# Fitting a helical minibinder to a T cell receptor variable domain

How does a small helical protein grip a sheet of tyrosines bordered by charged and polar groups? Tyrosine rings offer nonpolar surface to cover, but their hydroxyls, like exposed backbone, need hydrogen-bond partners once water is pushed aside. This is the problem posed by our site on human T cell receptor alpha variable 26-1.

Target sequence: KTTQPTSMDCAEGRAANLPCNHSTISGNEYVYWYRQIHSQGPQYIIHGLKNNETNEMASLIITEDRKSSTLILPHATLRDTAVYYCIVRV

Starting minibinder, 64 residues: QIPEEEVLDFQMNAALVNSPRVPESYRELAKEDIREFKREVREAGITDEQARRLLAEADRLIAQ

Modelled complex:
Amino acid sequence: KTTQPTSMDCAEGRAANLPCNHSTISGNEYVYWYRQIHSQGPQYIIHGLKNNETNEMASLIITEDRKSSTLILPHATLRDTAVYYCIVRV
Amino acid sequence: QIPEEEVLDFQMNAALVNSPRVPESYRELAKEDIREFKREVREAGITDEQARRLLAEADRLIAQ
């Protein structure tokens, strides 16, 4: 598994873009994003294999070669301040 | 003791199982990873209080 924790302080009302590099990703591995808000267990955000994904929390943009991806929080607020995890897994 | 990295991995799989936004096929994959977590804890012989709590939670998650 590949883990790249990133702490993010959010300014209210702006998009936040969190990058992840996973150049060794295999064809059967997915990119998952979780966050952990202080004192809480991790919360699932989104995952994808090769297509871009969007849900009510975020968008996930995966490059065509699948070596990198970006999590986009389109309207980040102070409530989104957390440690963000990018995890590659089957 | 269960390594911190493995506890976090378990908690992330639990989050998948408990998320209504995650399609059932992916929740089932997370349950399989939880079964592997149980096997690893048993093979390691870890029996402390945290391990007992996490194994009980694992059983609940798998049964969902």

Every structure and every change in binding here comes from computation, not experiment. Each round mutates the parent, meaning the best design so far, and all mutations are in the binder.

## 1. Asn13→Asp + Glu32→Arg

Problem: What happens with Asn13→Asp in helix 1 and Glu32→Arg in helix 2?

Solution: The pair outperforms the starting design in silico and becomes the parent. Asn13 hydrogen-bonds to target Arg89, and Asp13 turns that link into a salt bridge, a natural pairing of opposite charges. Position 32 has no steady target contact before or after. The bridge is a plausible explanation, but this round cannot separate the two mutations.

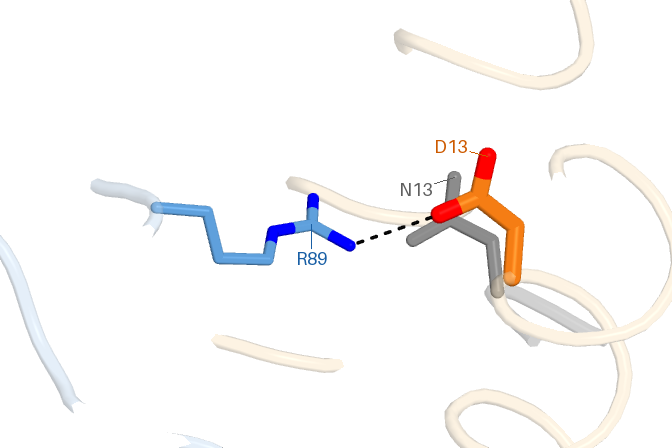
Asn13→Asp beside target Arg89, with the old side chain gray, the new one orange and the target blue. Dashes in these pictures mark polar contacts in a single prediction; the discussion ignores those that don't recur across predictions.

## 2. Asp33→Glu

Problem: Does lengthening an acid in helix 2, Asp33→Glu, matter?

Solution: The prediction is about level, so the parent stays. Asp33 forms a salt bridge with target Arg89, whereas Glu33 only grazes that residue and target Lys1. Elsewhere, binder Asp13 gains a bridge to Lys1 and helix 1 adds contacts with target Tyr34, while binder Tyr26 loses its hydrogen bond to target Tyr30. These gains and losses may cancel.

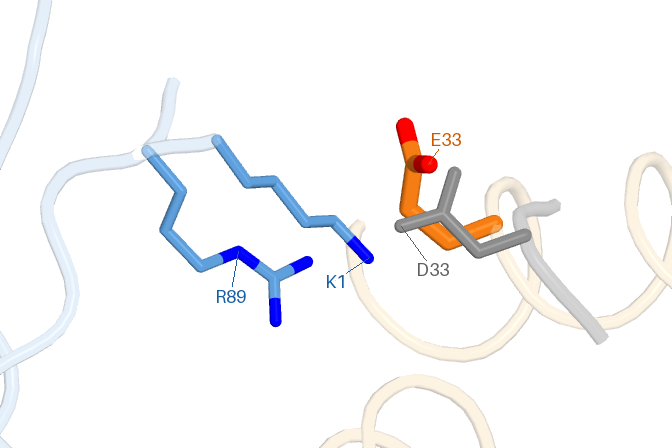
Asp33→Glu with target Lys1 and Arg89.

## 3. Glu5→Asp + Met12→Phe

Problem: How does helix 1 respond to Glu5→Asp + Met12→Phe?

Solution: The variant comes out behind in the prediction. Neither acid at position 5 holds a steady target contact. Phe12 sits against the same target residues as Met12: Tyr34, Pro42, Tyr85 and Ile87. A rigid ring may fit this patch less comfortably than flexible methionine, but the contacts do not clearly explain the drop.

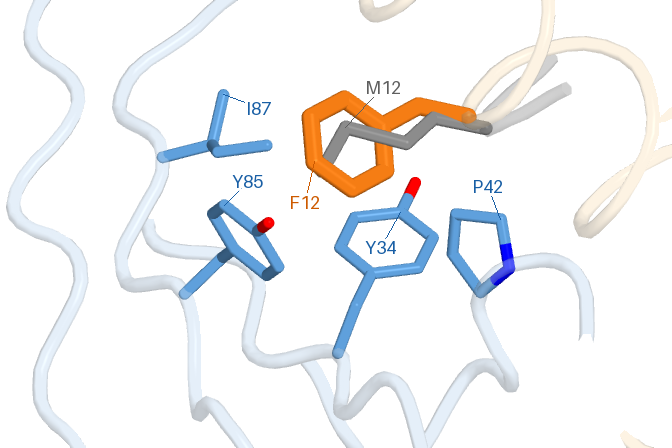
Met12→Phe among target Tyr34, Pro42, Tyr85 and Ile87.

## 4. Gln11→Tyr + Ser19→Tyr

Problem: What do Gln11→Tyr in helix 1 and Ser19→Tyr in the following loop do?

Solution: Together they underperform the parent by a wide margin in silico. In the parent, Gln11 rests on target Pro42 and Ser19 just brushes target Tyr44. The variant cannot be placed reliably on the target, so its contacts are unknown. Added bulk at either position could be responsible.

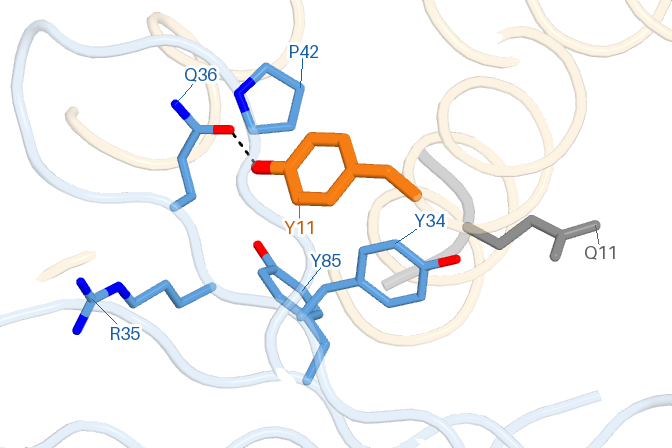
Gln11→Tyr, with the parent overlaid on the new pose, near target Tyr34, Pro42 and Tyr85.

## 5. Met12→Trp + Leu29→Thr

Problem: How does Met12→Trp + Leu29→Thr, one mutation per helix, fare?

Solution: It falls far behind in the prediction, with no dependable binding arrangement. Leu29 has no steady target contact in the parent, while Met12 occupies the target's patch of tyrosines, proline and isoleucine. Tryptophan may be too large there, although threonine, which favors helices less than leucine, could also unsettle helix 2.

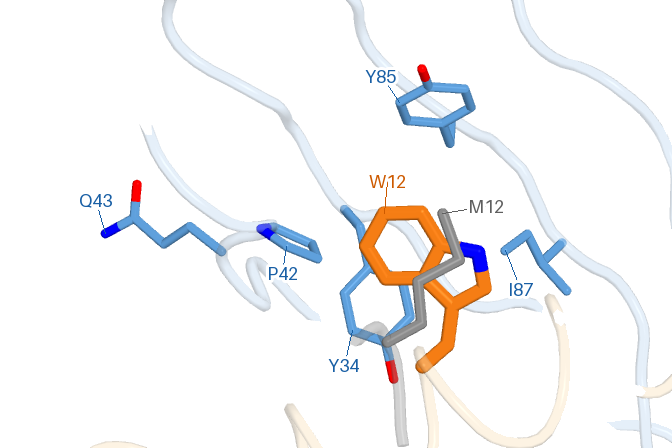
Met12→Trp with target Tyr34, Pro42, Gln43, Tyr85 and Ile87.

## 6. Tyr26→Gln

Problem: What follows when Tyr26→Gln swaps a ring for an amide in helix 2?

Solution: The variant comes out far ahead in the prediction and is the new parent. Tyr26 lies against target Tyr30 and hydrogen-bonds to it. Gln26 keeps the packing but bonds to target His47 instead. The slimmer, more flexible side chain probably reaches a polar partner more easily among the target's rings.

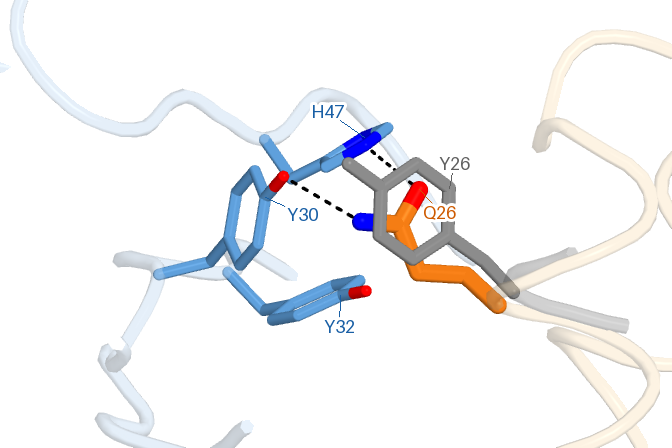
Tyr26→Gln beside target Tyr30, Tyr32 and His47.

## 7. Leu8→Ile + Gln26→His

Problem: Where do Leu8→Ile in helix 1 and Gln26→His in helix 2 lead?

Solution: This pair outperforms the parent in silico, and both mutations carry forward. The binder shifts on the target. Position 8 leaves target Pro42 and Tyr85 for Thr3. Position 26 leaves target Tyr30 and His47 to nestle among Tyr32, Tyr34 and Tyr44, hydrogen-bonding to Tyr34. Histidine is both aromatic and polar, which may suit such a cluster.

Binder Asp9 and Met12 also gain contacts with target Thr3, while binder Asp13 loses its bridge to target Arg89. With so much rearranged, neither mutation can take sole credit.

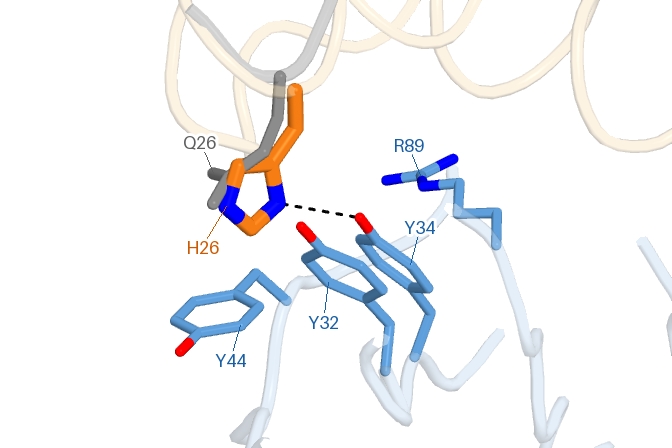
Gln26→His, with the parent overlaid on the new pose, among target Tyr32, Tyr34, Tyr44 and Arg89.

## 8. Val22→Trp

Problem: What is the effect of Val22→Trp in the loop?

Solution: The design underperforms heavily in silico. Val22 tucks against target Tyr34 and Tyr44, but with tryptophan no trustworthy pose emerges. Binder His26 uses those same tyrosines, so there may be room only for a compact side chain.

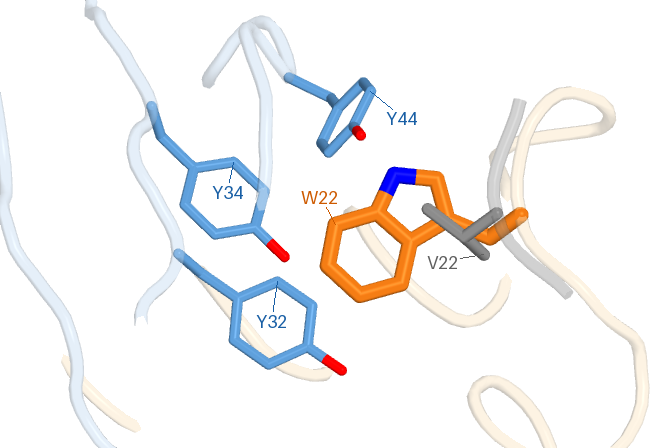
Val22→Trp, with the parent overlaid on the new pose, beside target Tyr32, Tyr34 and Tyr44.

## 9. Asp9→Lys + His26→Glu

Problem: What comes of changing charges on both helices with Asp9→Lys + His26→Glu?

Solution: The prediction puts this variant far behind and leaves its placement uncertain. In the parent, Asp9 hydrogen-bonds to the side chain and backbone of target Thr3, and His26 sits in the tyrosine cluster. Lysine cannot accept hydrogen bonds as aspartate does, and glutamate has no ring, so either could do harm.

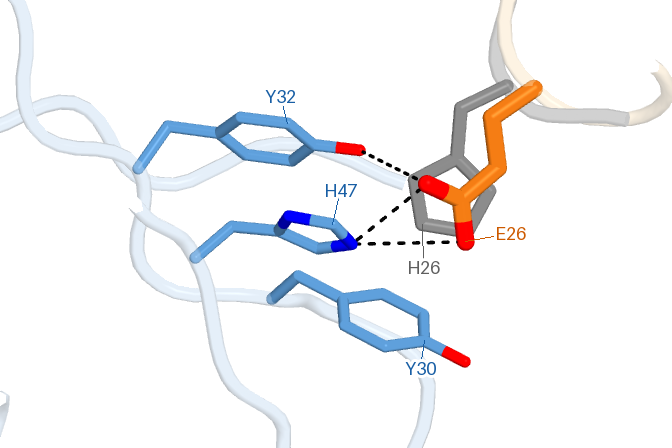
His26→Glu, with the parent overlaid on the new pose, near target Tyr30, Tyr32 and His47.

## 10. Arg32→Glu

Problem: What if Arg32→Glu restores the starting residue in helix 2?

Solution: The reversion underperforms in silico. In the current parent, Arg32 hydrogen-bonds to the backbone of target Val90, whereas Glu32 merely skims target Arg89. Binder Asp33 gains a salt bridge to Arg89, but helix 1 loses several contacts with target Thr3. Arginine's long reach and hydrogen-bond donors may help hold this pose.

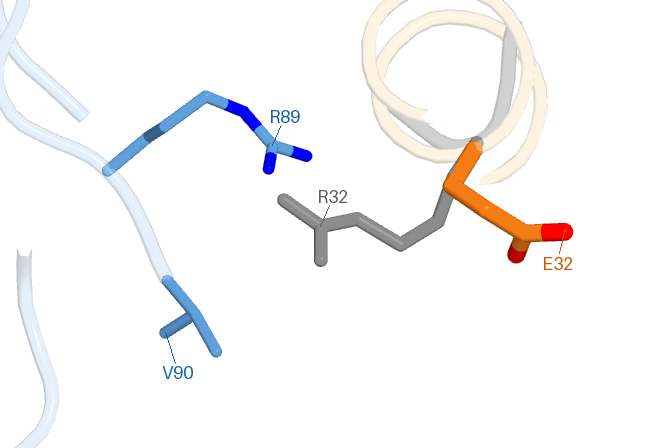
Arg32→Glu with target Arg89 and Val90.

## 11. Arg21→Gly + Val22→Gly

Problem: How does the loop respond to Arg21→Gly + Val22→Gly?

Solution: The design trails far behind in the prediction, without a reliable pose. Parent Arg21 hydrogen-bonds to target Gln40, Gln43 and the Gly41 backbone, and pairs backbone to backbone with target Tyr44. Val22 covers target Tyr34 and Tyr44. Two glycines remove both side chains and probably loosen the loop as well.

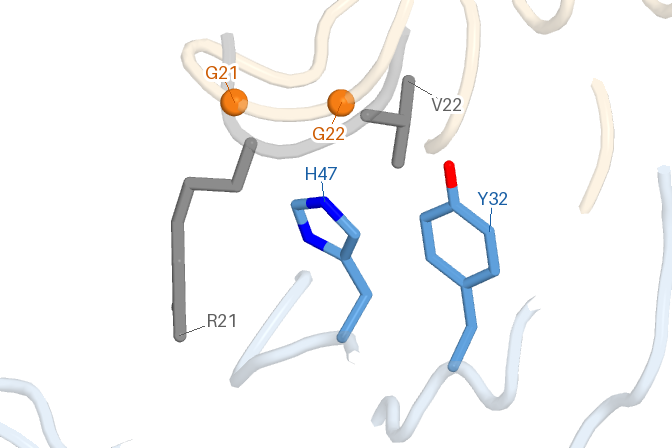
Arg21→Gly + Val22→Gly, with the parent overlaid on the new pose, and target Tyr32 and His47.

## 12. Ser19→Leu

Problem: What does Ser19→Leu do in the loop?

Solution: It underperforms sharply in silico. Ser19 fits against target Gly41 and hydrogen-bonds to the backbone of target Pro42, while the leucine variant finds no convincing placement. Along with the tyrosine in round 4, this suggests that lying so near the target's backbone calls for a small polar residue.

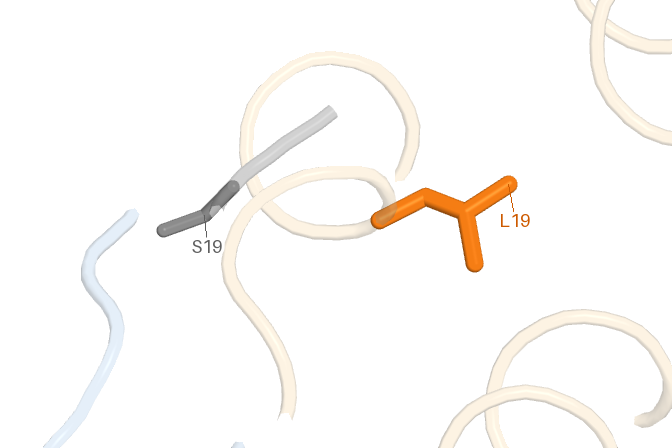
Ser19→Leu, with the parent overlaid on the new pose.

## 13. Arg21→Leu

Problem: Does making a loop residue nonpolar, Arg21→Leu, change the picture?

Solution: The two designs roughly tie in the prediction, and Arg21 stays. Leucine gives up arginine's side-chain hydrogen bonds but leans on target Ile37 and Gln43 and keeps the backbone bond to target Tyr44. Arginine itself thus seems replaceable, which points to the loss of Val22 or a floppier loop as likelier causes in round 11.

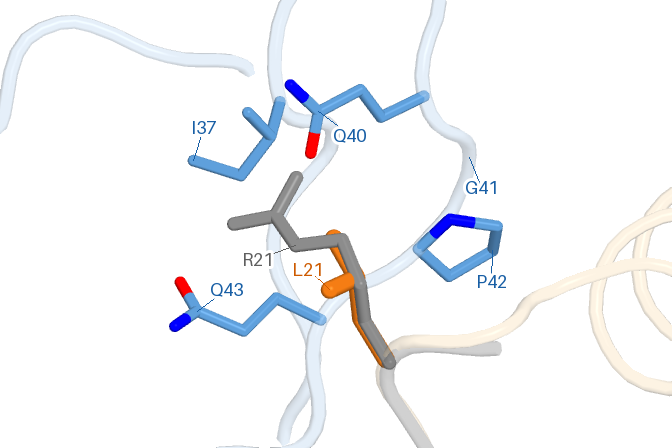
Arg21→Leu with target Ile37, Gln40, Gly41, Pro42 and Gln43.

## 14. His26→Glu + Arg32→Ser

Problem: How does helix 2 fare with His26→Glu + Arg32→Ser?

Solution: The variant comes out far behind in the prediction, and its position on the target is unresolved. It lacks both the ring that meets the target's tyrosines and the arginine that reaches target Val90. Both Glu26 variants do poorly, hinting that the cluster disfavors an acid, but each carries a second mutation.

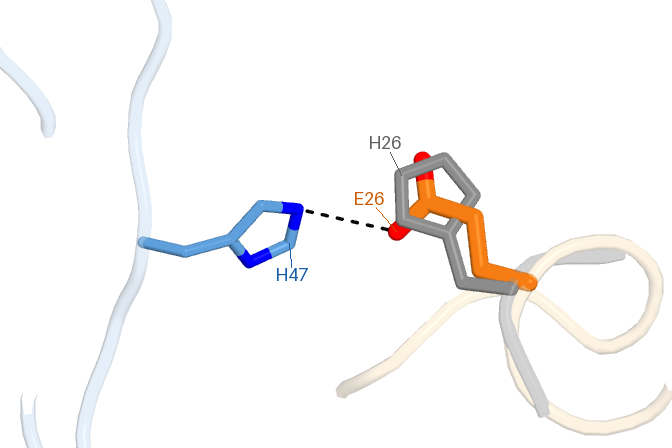
His26→Glu, with the parent overlaid on the new pose, near target His47.

## 15. Ser19→Leu + Arg32→Leu

Problem: What results from Ser19→Leu in the loop together with Arg32→Leu in helix 2?

Solution: In silico, the pair greatly underperforms and yields no credible pose. Ser19 and Arg32 hydrogen-bond to the target's backbone at Pro42 and Val90, respectively, which leucine side chains cannot do. Since Ser19→Leu alone causes a large drop, the part played by Leu32 is unknown.

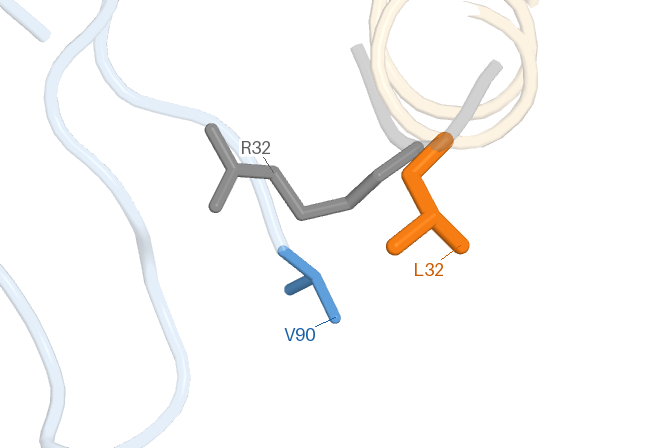
Arg32→Leu, with the parent overlaid on the new pose, near target Val90.

## 16. His26→Leu + Asp33→Glu

Problem: Where does His26→Leu + Asp33→Glu, both in helix 2, leave the design?

Solution: It lands far behind the parent in the prediction. The pose shifts, and Leu26 touches target Tyr32 and His47, giving up histidine's contacts with target Tyr34 and Tyr44. Glu33 loses aspartate's salt bridge to target Lys1 and hardly reaches target Arg89. Asp33→Glu makes little difference in round 2, which casts suspicion on leucine, though that earlier parent sits differently.

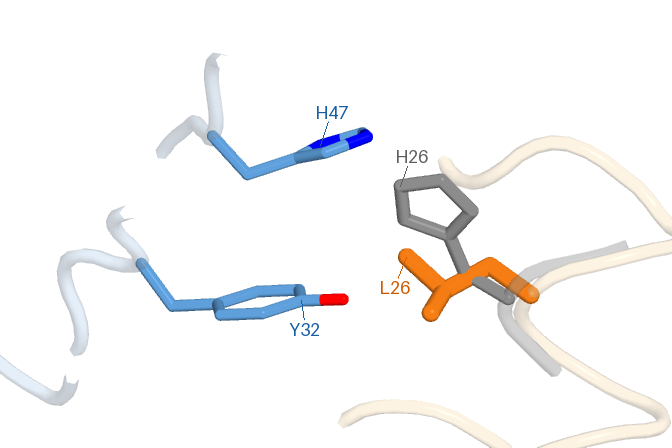
His26→Leu, with the parent overlaid on the new pose, beside target Tyr32 and His47.

## 17. Asp9→Gln + Arg32→Trp

Problem: What happens when Asp9→Gln + Arg32→Trp removes a charge from each helix?

Solution: The variant underperforms by a large margin in silico. Gln9 rests against target Lys1 in place of aspartate's hydrogen bonds to target Thr3. Trp32 loses the bond to target Val90 and finds no steady partner, and binder Asp13 loses its bridge to Lys1. New salt bridges, from binder Asp33 to target Arg89 and binder Glu40 to Lys1, apparently do not compensate.

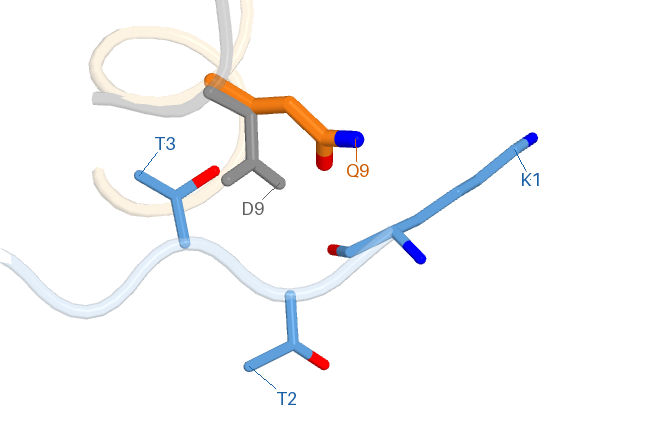
Asp9→Gln with target Lys1, Thr2 and Thr3.

## What this target wants

The best design is the one from round 7, which comes out far ahead of the start in the prediction and has a confidently modelled interface. It carries Leu8→Ile + Asn13→Asp + Tyr26→His + Glu32→Arg.

Final sequence: QIPEEEVIDFQMDAALVNSPRVPESHRELAKRDIREFKREVREAGITDEQARRLLAEADRLIAQ

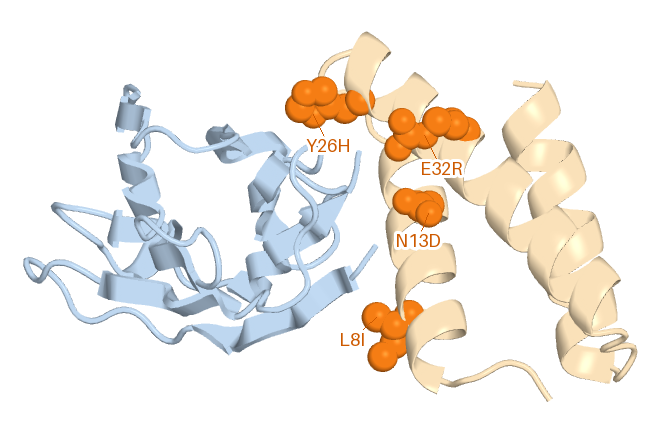
The final complex, with the target pale blue, the binder pale orange and side chains that differ from the start as orange spheres.

The predictions favor moderately sized side chains over the target's aromatic face. Flexible Met12 on the binder spans target Thr3, Tyr34, Pro42, Tyr85 and Ile87, with binder Leu16 alongside. Compact Val22 and the polar ring of His26 share target Tyr34 and Tyr44.

Around that center, they favor well-placed polar groups. Binder Asp9 bonds to target Thr3, while binder Ser19 and Arg32 reach the target's backbone at Pro42 and Val90. The acids at binder positions 13 and 33 pair with target Lys1. Position 21 accepts arginine or leucine, both of which keep the backbone bond to target Tyr44.

The clearest things to avoid, each tested alone, are leucine at 19, tryptophan at 22 and glutamate at 32. On the less direct evidence of paired mutations, the predictions also disfavor aromatic rings at 12, glutamate or leucine at 26, replacing Asp9, and two glycines in the loop.